Editing a minibinder against a SPOR domain-containing protein

Our target is a SPOR domain-containing protein from Weeksellaceae.

The target sequence is MKKTEKSDYTASSNTTNSNKNLSNAEICRKNPRILGYKIQLVIVKSKAEADEVAQYFRRRFPYIKVQLDASLRPNYKVLAGSYFTKEAAASDLRNIRGYFKSAIPVKYMIFCTDAL

The starting minibinder is QSLQEAIDELRSDIRYFREDIRWYRRHLRKPGGASPEDRAAFREEIARYREAIASYKKLIAILEAAQ

The two are predicted to dock like this:
Amino acid sequence: MKKTEKSDYTASSNTTNSNKNLSNAEICRKNPRILGYKIQLVIVKSKAEADEVAQYFRRRFPYIKVQLDASLRPNYKVLAGSYFTKEAAASDLRNIRGYFKSAIPVKYMIFCTDAL
Amino acid sequence: QSLQEAIDELRSDIRYFREDIRWYRRHLRKPGGASPEDRAAFREEIARYREAIASYKKLIAILEAAQ
């Protein structure tokens, strides 16, 4: 009768593999850009603010790549990391939320090899 | 990227956020659906997604006014 929502939780977000049982490296050779996830840190109202946030983030998480998305100019999305699934982002997200309380995973076109 | 493409992308993101909220709410409503510890975490995730939706709706309104 003991039921853990963690198992329900983790089972729901797997990346669909169109070529059955391909490794992630094989997927990336065939698909250099895929729809995956990034962690959205904030949306800010200027390039200057975005640059400040990116610098702040890089000081604390030097191993996680930061990207600025200018598609909503003058607003900028500040994005971190590249992940195949939300589950792959979970450990980084937990740590990042120590500094960015409202951070969330968002769907995003990523370089496939950045998520390996 | 055009303004309309940006608006469409924000709307698509809101749909994904709403799907996640529905998933968490189902597990909060079902008897035996989530442990007490996980119920607190699920409510926090719902709050985060609601905050994101509110922020995205503001951005969409700004972009629509600019068209």

Every structure and every effect on binding described here comes from computation, with no experiment behind it.

We begin by changing binder Tyr16 to Met, which is predicted to impair binding. The tyrosine, in the binder's first helix, rests against target Lys107, and with methionine the complex cannot be placed reliably. In this setting the broad ring may support the lysine's hydrocarbon stem better than a flexible chain does. The starting design remains our best so far, the incumbent.

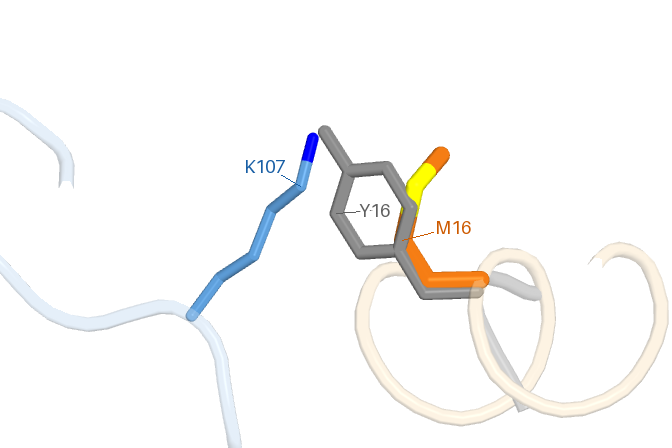
Tyr16 to Met beside target Lys107, with the old side chain in gray, the new one in orange and the target in blue. Throughout, dashed lines are the polar contacts of just the one model drawn; a bond that most other predictions lack is treated as absent in the text.

The next design combines Leu10 to Val, Gly32 to Arg and Ala34 to Asp, and predicted binding falls sharply. Leu10, in the first helix, lies against target Leu72, while the other two sit in the binder's connecting loop with no lasting target contact. The variant has no dependable docking arrangement. A branched valine might fit poorly, or the loop might miss its flexible glycine, but we cannot separate these effects. All three edits are dropped.

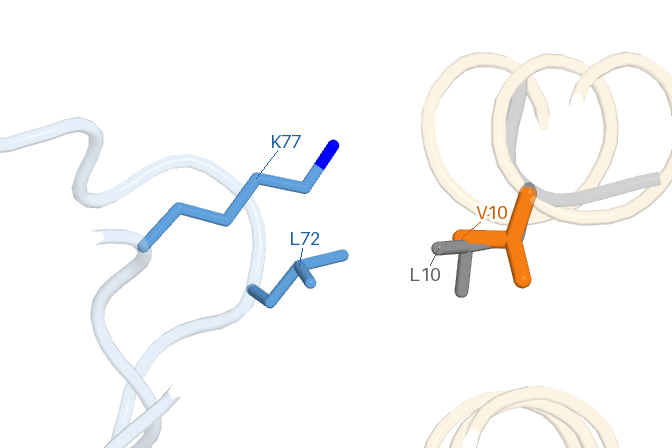
Leu10 to Val near target Leu72 and Lys77, with the variant overlaid on the incumbent's pose.

Now take Leu10 to Ala alone. This is predicted to improve binding. Alanine only grazes target Leu72, where leucine made full contact, but the binder shifts: its Ala6 now meets Leu72, and its Glu9 meets both Ser71 and Leu72. The smaller side chain seems to let the helix settle differently against this target loop. This design becomes the incumbent.

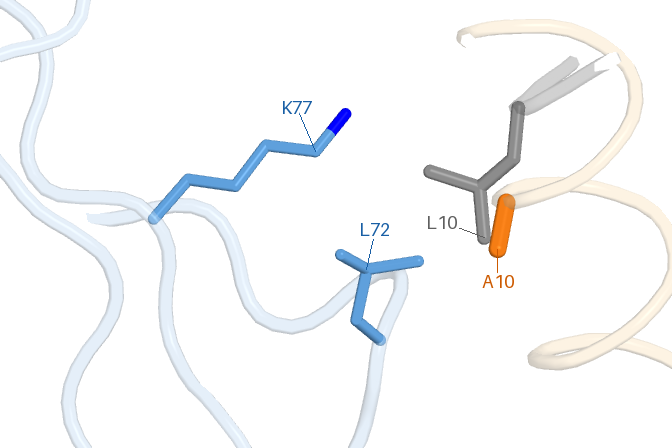
Leu10 to Ala near target Leu72 and Lys77.

Changing Arg48 to Glu, in the second helix, is predicted to impair binding severely. The arginine lies against target Arg97 and Ile104 and hydrogen-bonds to the backbone of Lys101. Glutamate would remove the meeting of positive charges with Arg97, yet no reliable complex emerges. Arginine's reach and its ability to donate a hydrogen bond probably outweigh that repulsion, so Arg48 stays.

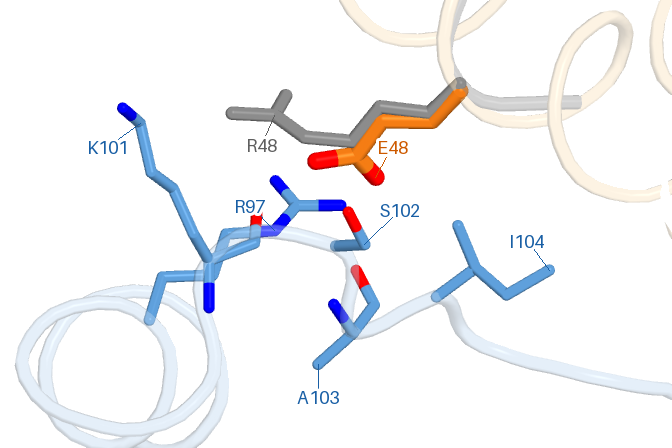
Arg48 to Glu, overlaid on the incumbent's pose, among target Arg97, Lys101, Ser102, Ala103 and Ile104.

With Leu63 to Glu, we get a large predicted loss of binding. Near the end of the second helix, the leucine merely brushes target Arg73 and Pro74, and with glutamate the docking becomes uncertain. So light a contact hardly explains the loss, although a negative charge may sit badly near the loop's backbone oxygens. We keep the incumbent.

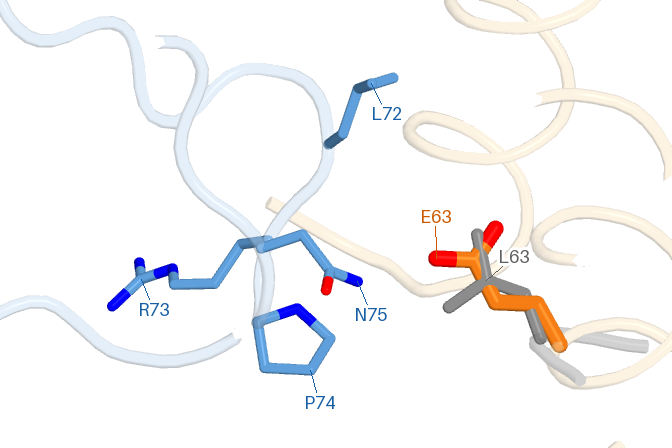
Leu63 to Glu, overlaid on the incumbent's pose, beside target Leu72, Arg73, Pro74 and Asn75.

His27 to Phe is predicted to impair binding greatly. This histidine, late in the first helix, has no consistent contact with the target, yet the phenylalanine variant finds no convincing placement. The contacts do not tell us why, and the edit is discarded.

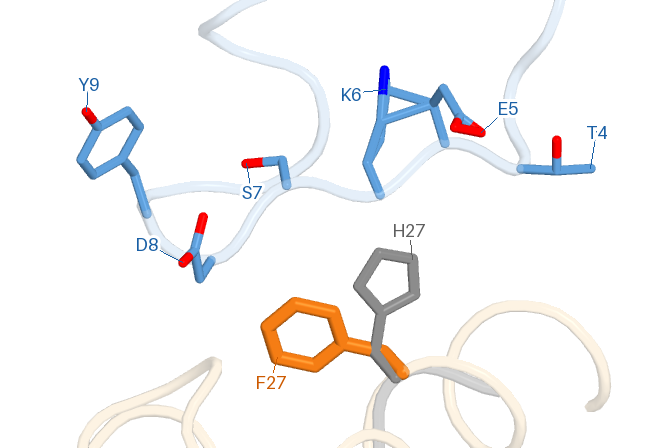
His27 to Phe, overlaid on the incumbent's pose, near the target stretch from Thr4 to Tyr9.

Next come Gln1 to Leu, Ala6 to Val and Tyr16 to Met, which together are predicted to improve binding. At the binder's tip, leucine keeps glutamine's contact with target Ser71 but gives up its hydrogen bond to that residue's backbone. Valine takes over against target Leu72, offering more nonpolar surface, and methionine lies along target Lys107. Elsewhere, binder Tyr49 gains a hydrogen bond to target Lys86, while binder Glu9 loses a salt bridge to target Lys77.

Recall that Met16 was unfavorable alone in the starting design, so its effect may depend on context, or its companions may compensate for it. No single edit can take the credit, and all three enter the new incumbent.

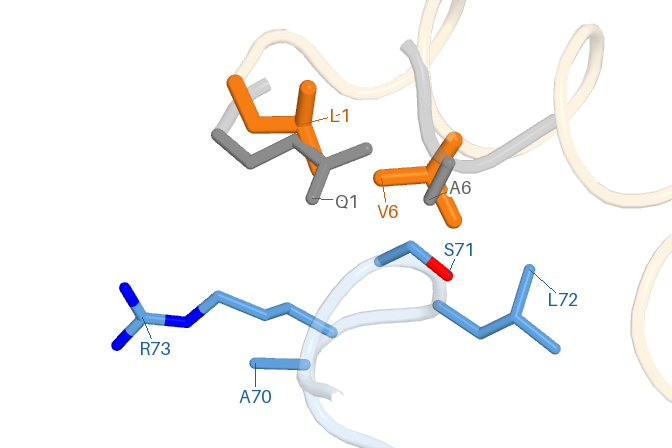
Ala6 to Val and Gln1 to Leu beside target Ala70, Ser71, Leu72 and Arg73.

When we change Glu51 to Phe, predicted binding drops steeply. From the second helix, the glutamate hydrogen-bonds to Ser102 in a target loop. Phenylalanine cannot replace that bond, and the modelled complex loses its definition. This spot appears to prefer a polar partner to a bulky ring, and Glu51 is retained.

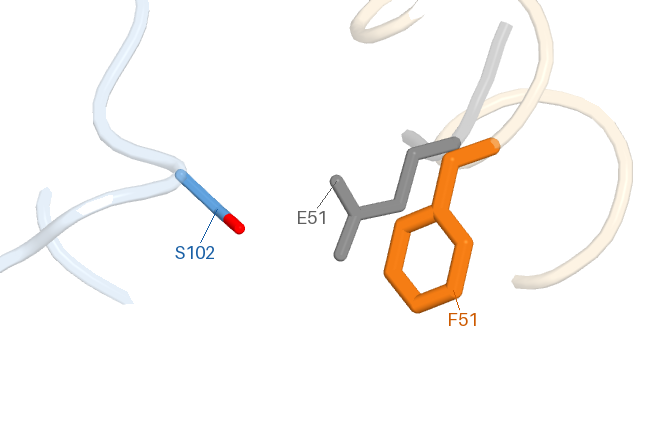
Glu51 to Phe, overlaid on the incumbent's pose, next to target Ser102.

Met16 to Ile is predicted to impair binding. Both side chains touch target Lys107, and the variant even adds contacts from binder Trp23 and His27 to target Tyr9. Nothing here clearly accounts for the decline, though isoleucine's branched shape may follow the lysine less well. Extra contacts need not make a better design, and methionine stays.

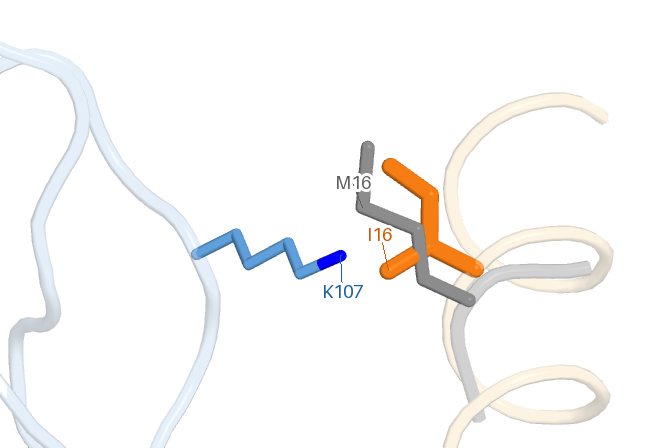
Met16 to Ile against target Lys107.

We return to position 63 with Leu63 to Arg, and the prediction is improved binding. In the incumbent, the leucine no longer makes any regular target contact. Arginine hydrogen-bonds to the backbone of target Leu72 and Arg73, and also to Asn75. Binder Tyr56 gains contact with target Lys77, while binder Leu59 leaves target Leu72. A long hydrogen-bond donor seems well matched to this loop, which would also fit the poor result with glutamate, an acceptor. Arg63 joins the incumbent.

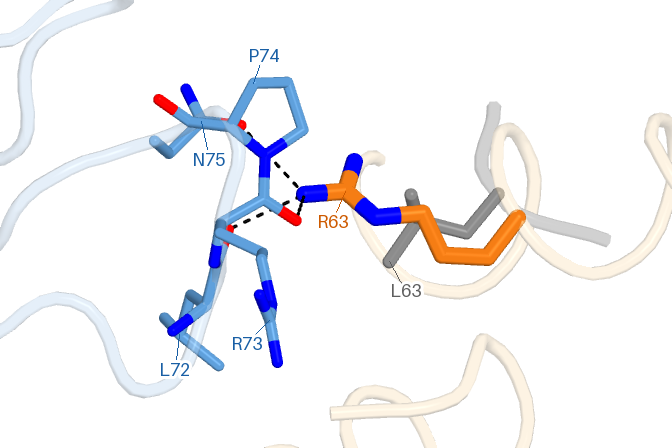
Leu63 to Arg at the target loop formed by Leu72, Arg73, Pro74 and Asn75.

For Glu19 to Trp, in the first helix, the prediction is heavily impaired binding. The glutamate only skims target Lys107, whereas tryptophan reaches target Arg33 and Met109, and the binder moves. Binder Met16 loses target Lys107, Tyr24 loses its hydrogen bond to target Lys86, and Tyr56 loses target Lys77. The large ring apparently wins its own contacts at the expense of the wider fit, so we leave it behind.

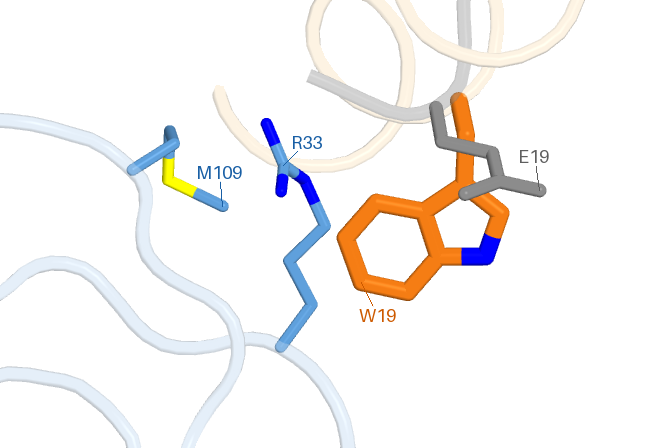
Glu19 to Trp near target Arg33 and Met109, with the old binder overlaid on the new pose.

Phe42 to Tyr leaves predicted binding essentially unchanged. Neither ring, at this position in the second helix, makes lasting contact with the target, so the added hydroxyl has no evident partner there. A salt bridge appears between binder Glu19 and target Lys107 without a clear benefit, and the incumbent stands.

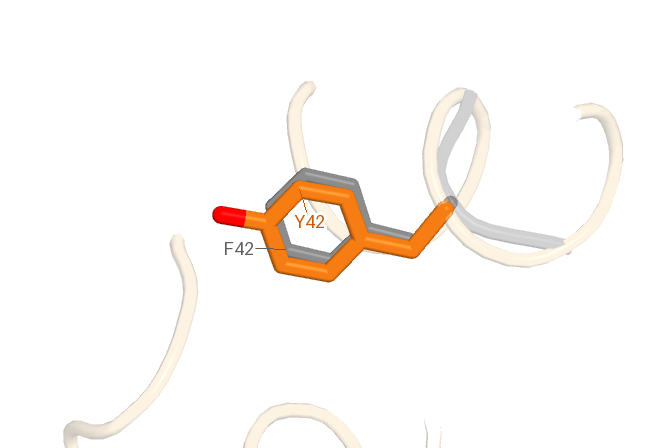
Phe42 to Tyr, with no target residue close enough to be drawn.

Arg48 to Tyr brings a major impairment in predicted binding. Again we replace the side chain that lies against target Arg97 and Ile104 and bonds to the Lys101 backbone, and again there is no trustworthy complex. Neither an acid nor an aromatic ring substitutes, which suggests that the site needs arginine's combination of a flexible stem and a far-reaching donor group. We keep it.

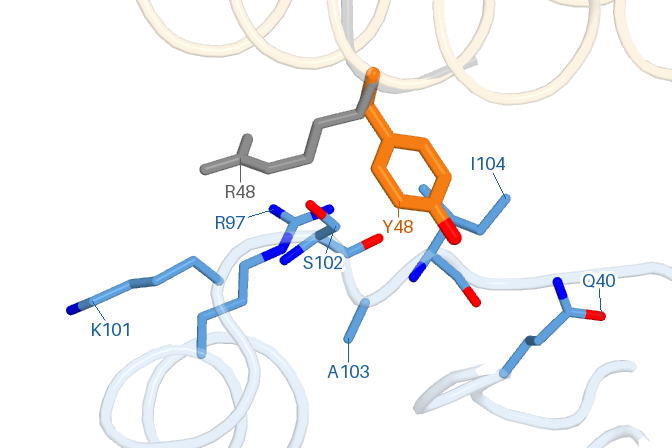
Arg48 to Tyr, overlaid on the incumbent's pose, near target Gln40, Arg97, Lys101 and Ile104.

One helical turn away, Glu45 to Ala is predicted to impair binding drastically. The glutamate forms a salt bridge with target Arg97, and with alanine the binder has no well-defined position. Its negative charge may also be what makes binder Arg48 tolerable so close to that target arginine. Glu45 remains.

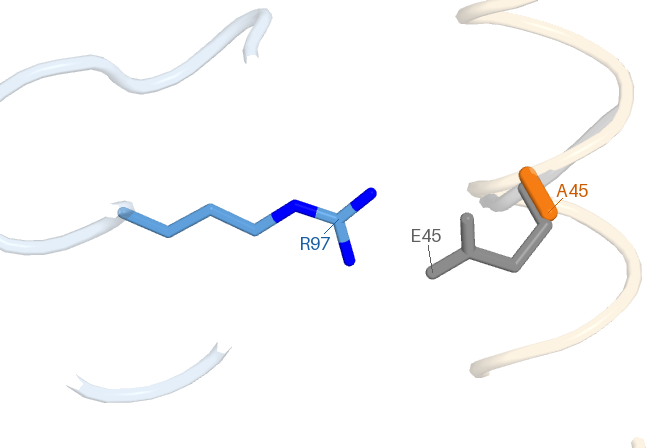
Glu45 to Ala, overlaid on the incumbent's pose, facing target Arg97.

Now we combine Met16 to Lys, Phe17 to Tyr and Leu59 to Val, and predicted binding is far weaker. Lysine loses methionine's contact with target Lys107, plausibly through charge repulsion. Tyrosine keeps phenylalanine's contacts with target Ile104 and Val106, but brings a hydroxyl to a nonpolar patch. In the second helix, leucine rested on target Asn75, whereas the shorter valine only brushes Asn75 and Leu72. Binder Glu9 gains contact with target Leu72, and binder Tyr24 loses its bond to target Lys86. Any of the edits could contribute, and none is kept.

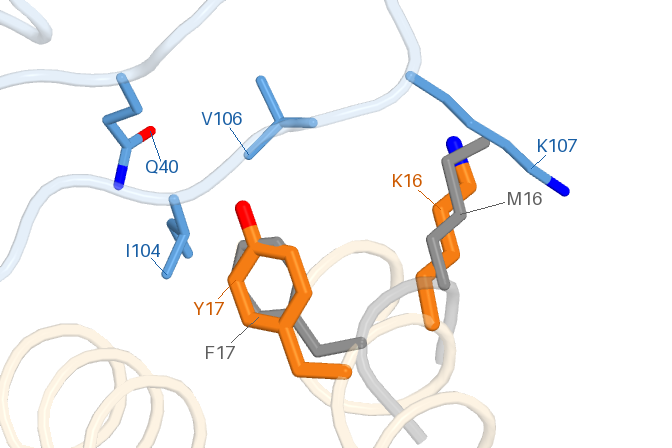
Phe17 to Tyr and Met16 to Lys near target Gln40, Ile104, Val106 and Lys107.

Asp13 to Asn, in the first helix, is predicted to impair binding. Aspartate makes a salt bridge with target Lys77. Asparagine instead touches target Val106 and Lys107 and hydrogen-bonds to the Lys107 backbone. Since the two side chains are nearly the same size, the lost charge is the likely cause, and the incumbent keeps Asp13.

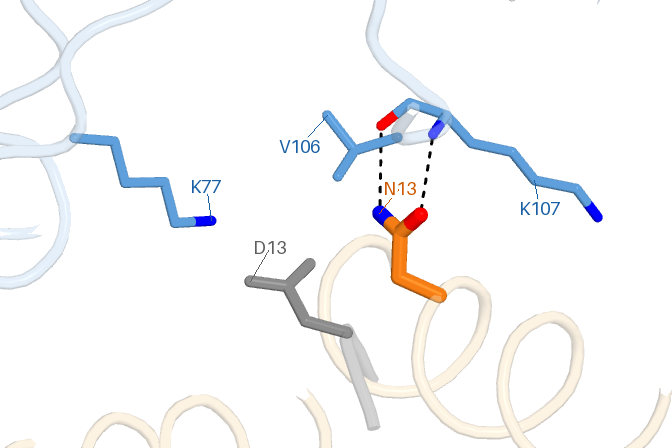
Asp13 to Asn among target Lys77, Val106 and Lys107.

Making Glu9 to Ala, Asp20 to Gly and Tyr49 to Trp together is predicted to impair binding substantially. In the first helix, Glu9 touches target Ser71 and Asp20 forms a salt bridge with target Lys86. From the second, Tyr49 lies against target Ile104 and hydrogen-bonds to Lys86 and the Pro105 backbone. The variant cannot be docked with any certainty. Lys86 loses both an acid and a hydroxyl partner, and glycine may loosen the helix, but we cannot apportion the blame. The incumbent is unchanged.

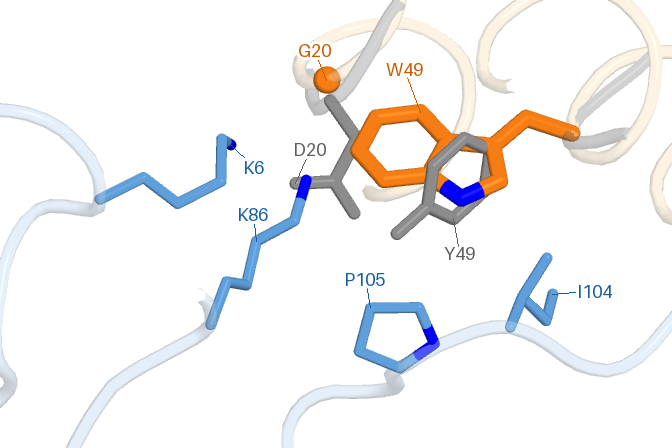
Tyr49 to Trp and Asp20 to Gly, overlaid on the incumbent's pose, near target Lys6, Lys86, Ile104 and Pro105.

The best design overall is therefore the one that introduced Arg63. It carries Gln1 to Leu, Ala6 to Val, Leu10 to Ala, Tyr16 to Met and Leu63 to Arg, and is predicted to bind far better than the start, with a confidently modelled interface.

Its sequence is LSLQEVIDEARSDIRMFREDIRWYRRHLRKPGGASPEDRAAFREEIARYREAIASYKKLIAIREAAQ

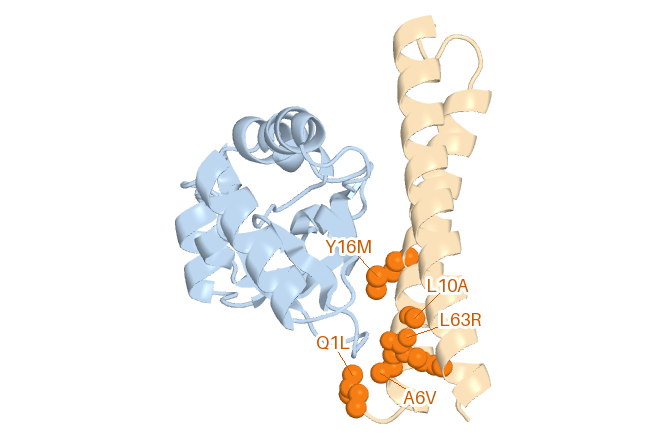
The whole final complex, with the target in pale blue, the binder in pale orange and the side chains that differ from the start as orange spheres.

So what does this target want? The predictions favor acids facing its basic side chains: binder Asp13 for target Lys77, Glu45 for Arg97 and, on less direct evidence, Asp20 for Lys86, supported by binder Tyr24 and Tyr49. At the target's loops they favor hydrogen-bonding partners, with binder Arg48 reaching the Lys101 backbone, Glu51 meeting Ser102, and Arg63 engaging the stretch from Leu72 to Asn75.

Nonpolar contacts complete the modelled interface. Binder Phe17 covers target Ile104 and Val106, and Met16 follows Lys107, though methionine is not shown to beat tyrosine there. Binder Tyr56 lies against target Ile43, Leu72 and Lys77 while bonding to Gln40, and Leu59 meets Asn75. Near target Ser71 and Leu72, the predictions favor a small alanine at binder position 10, with Leu1 and Val6 accepted as part of a group.

They argue against neutralizing binder Asp13 or Glu45, replacing Arg48 merely because it neighbors a like charge, putting an acid at 63 or isoleucine at 16, and introducing tryptophan at 19 or phenylalanine at 27 or 51. Throughout, they favor new contacts that leave the existing charge pairs and hydrogen bonds largely in place.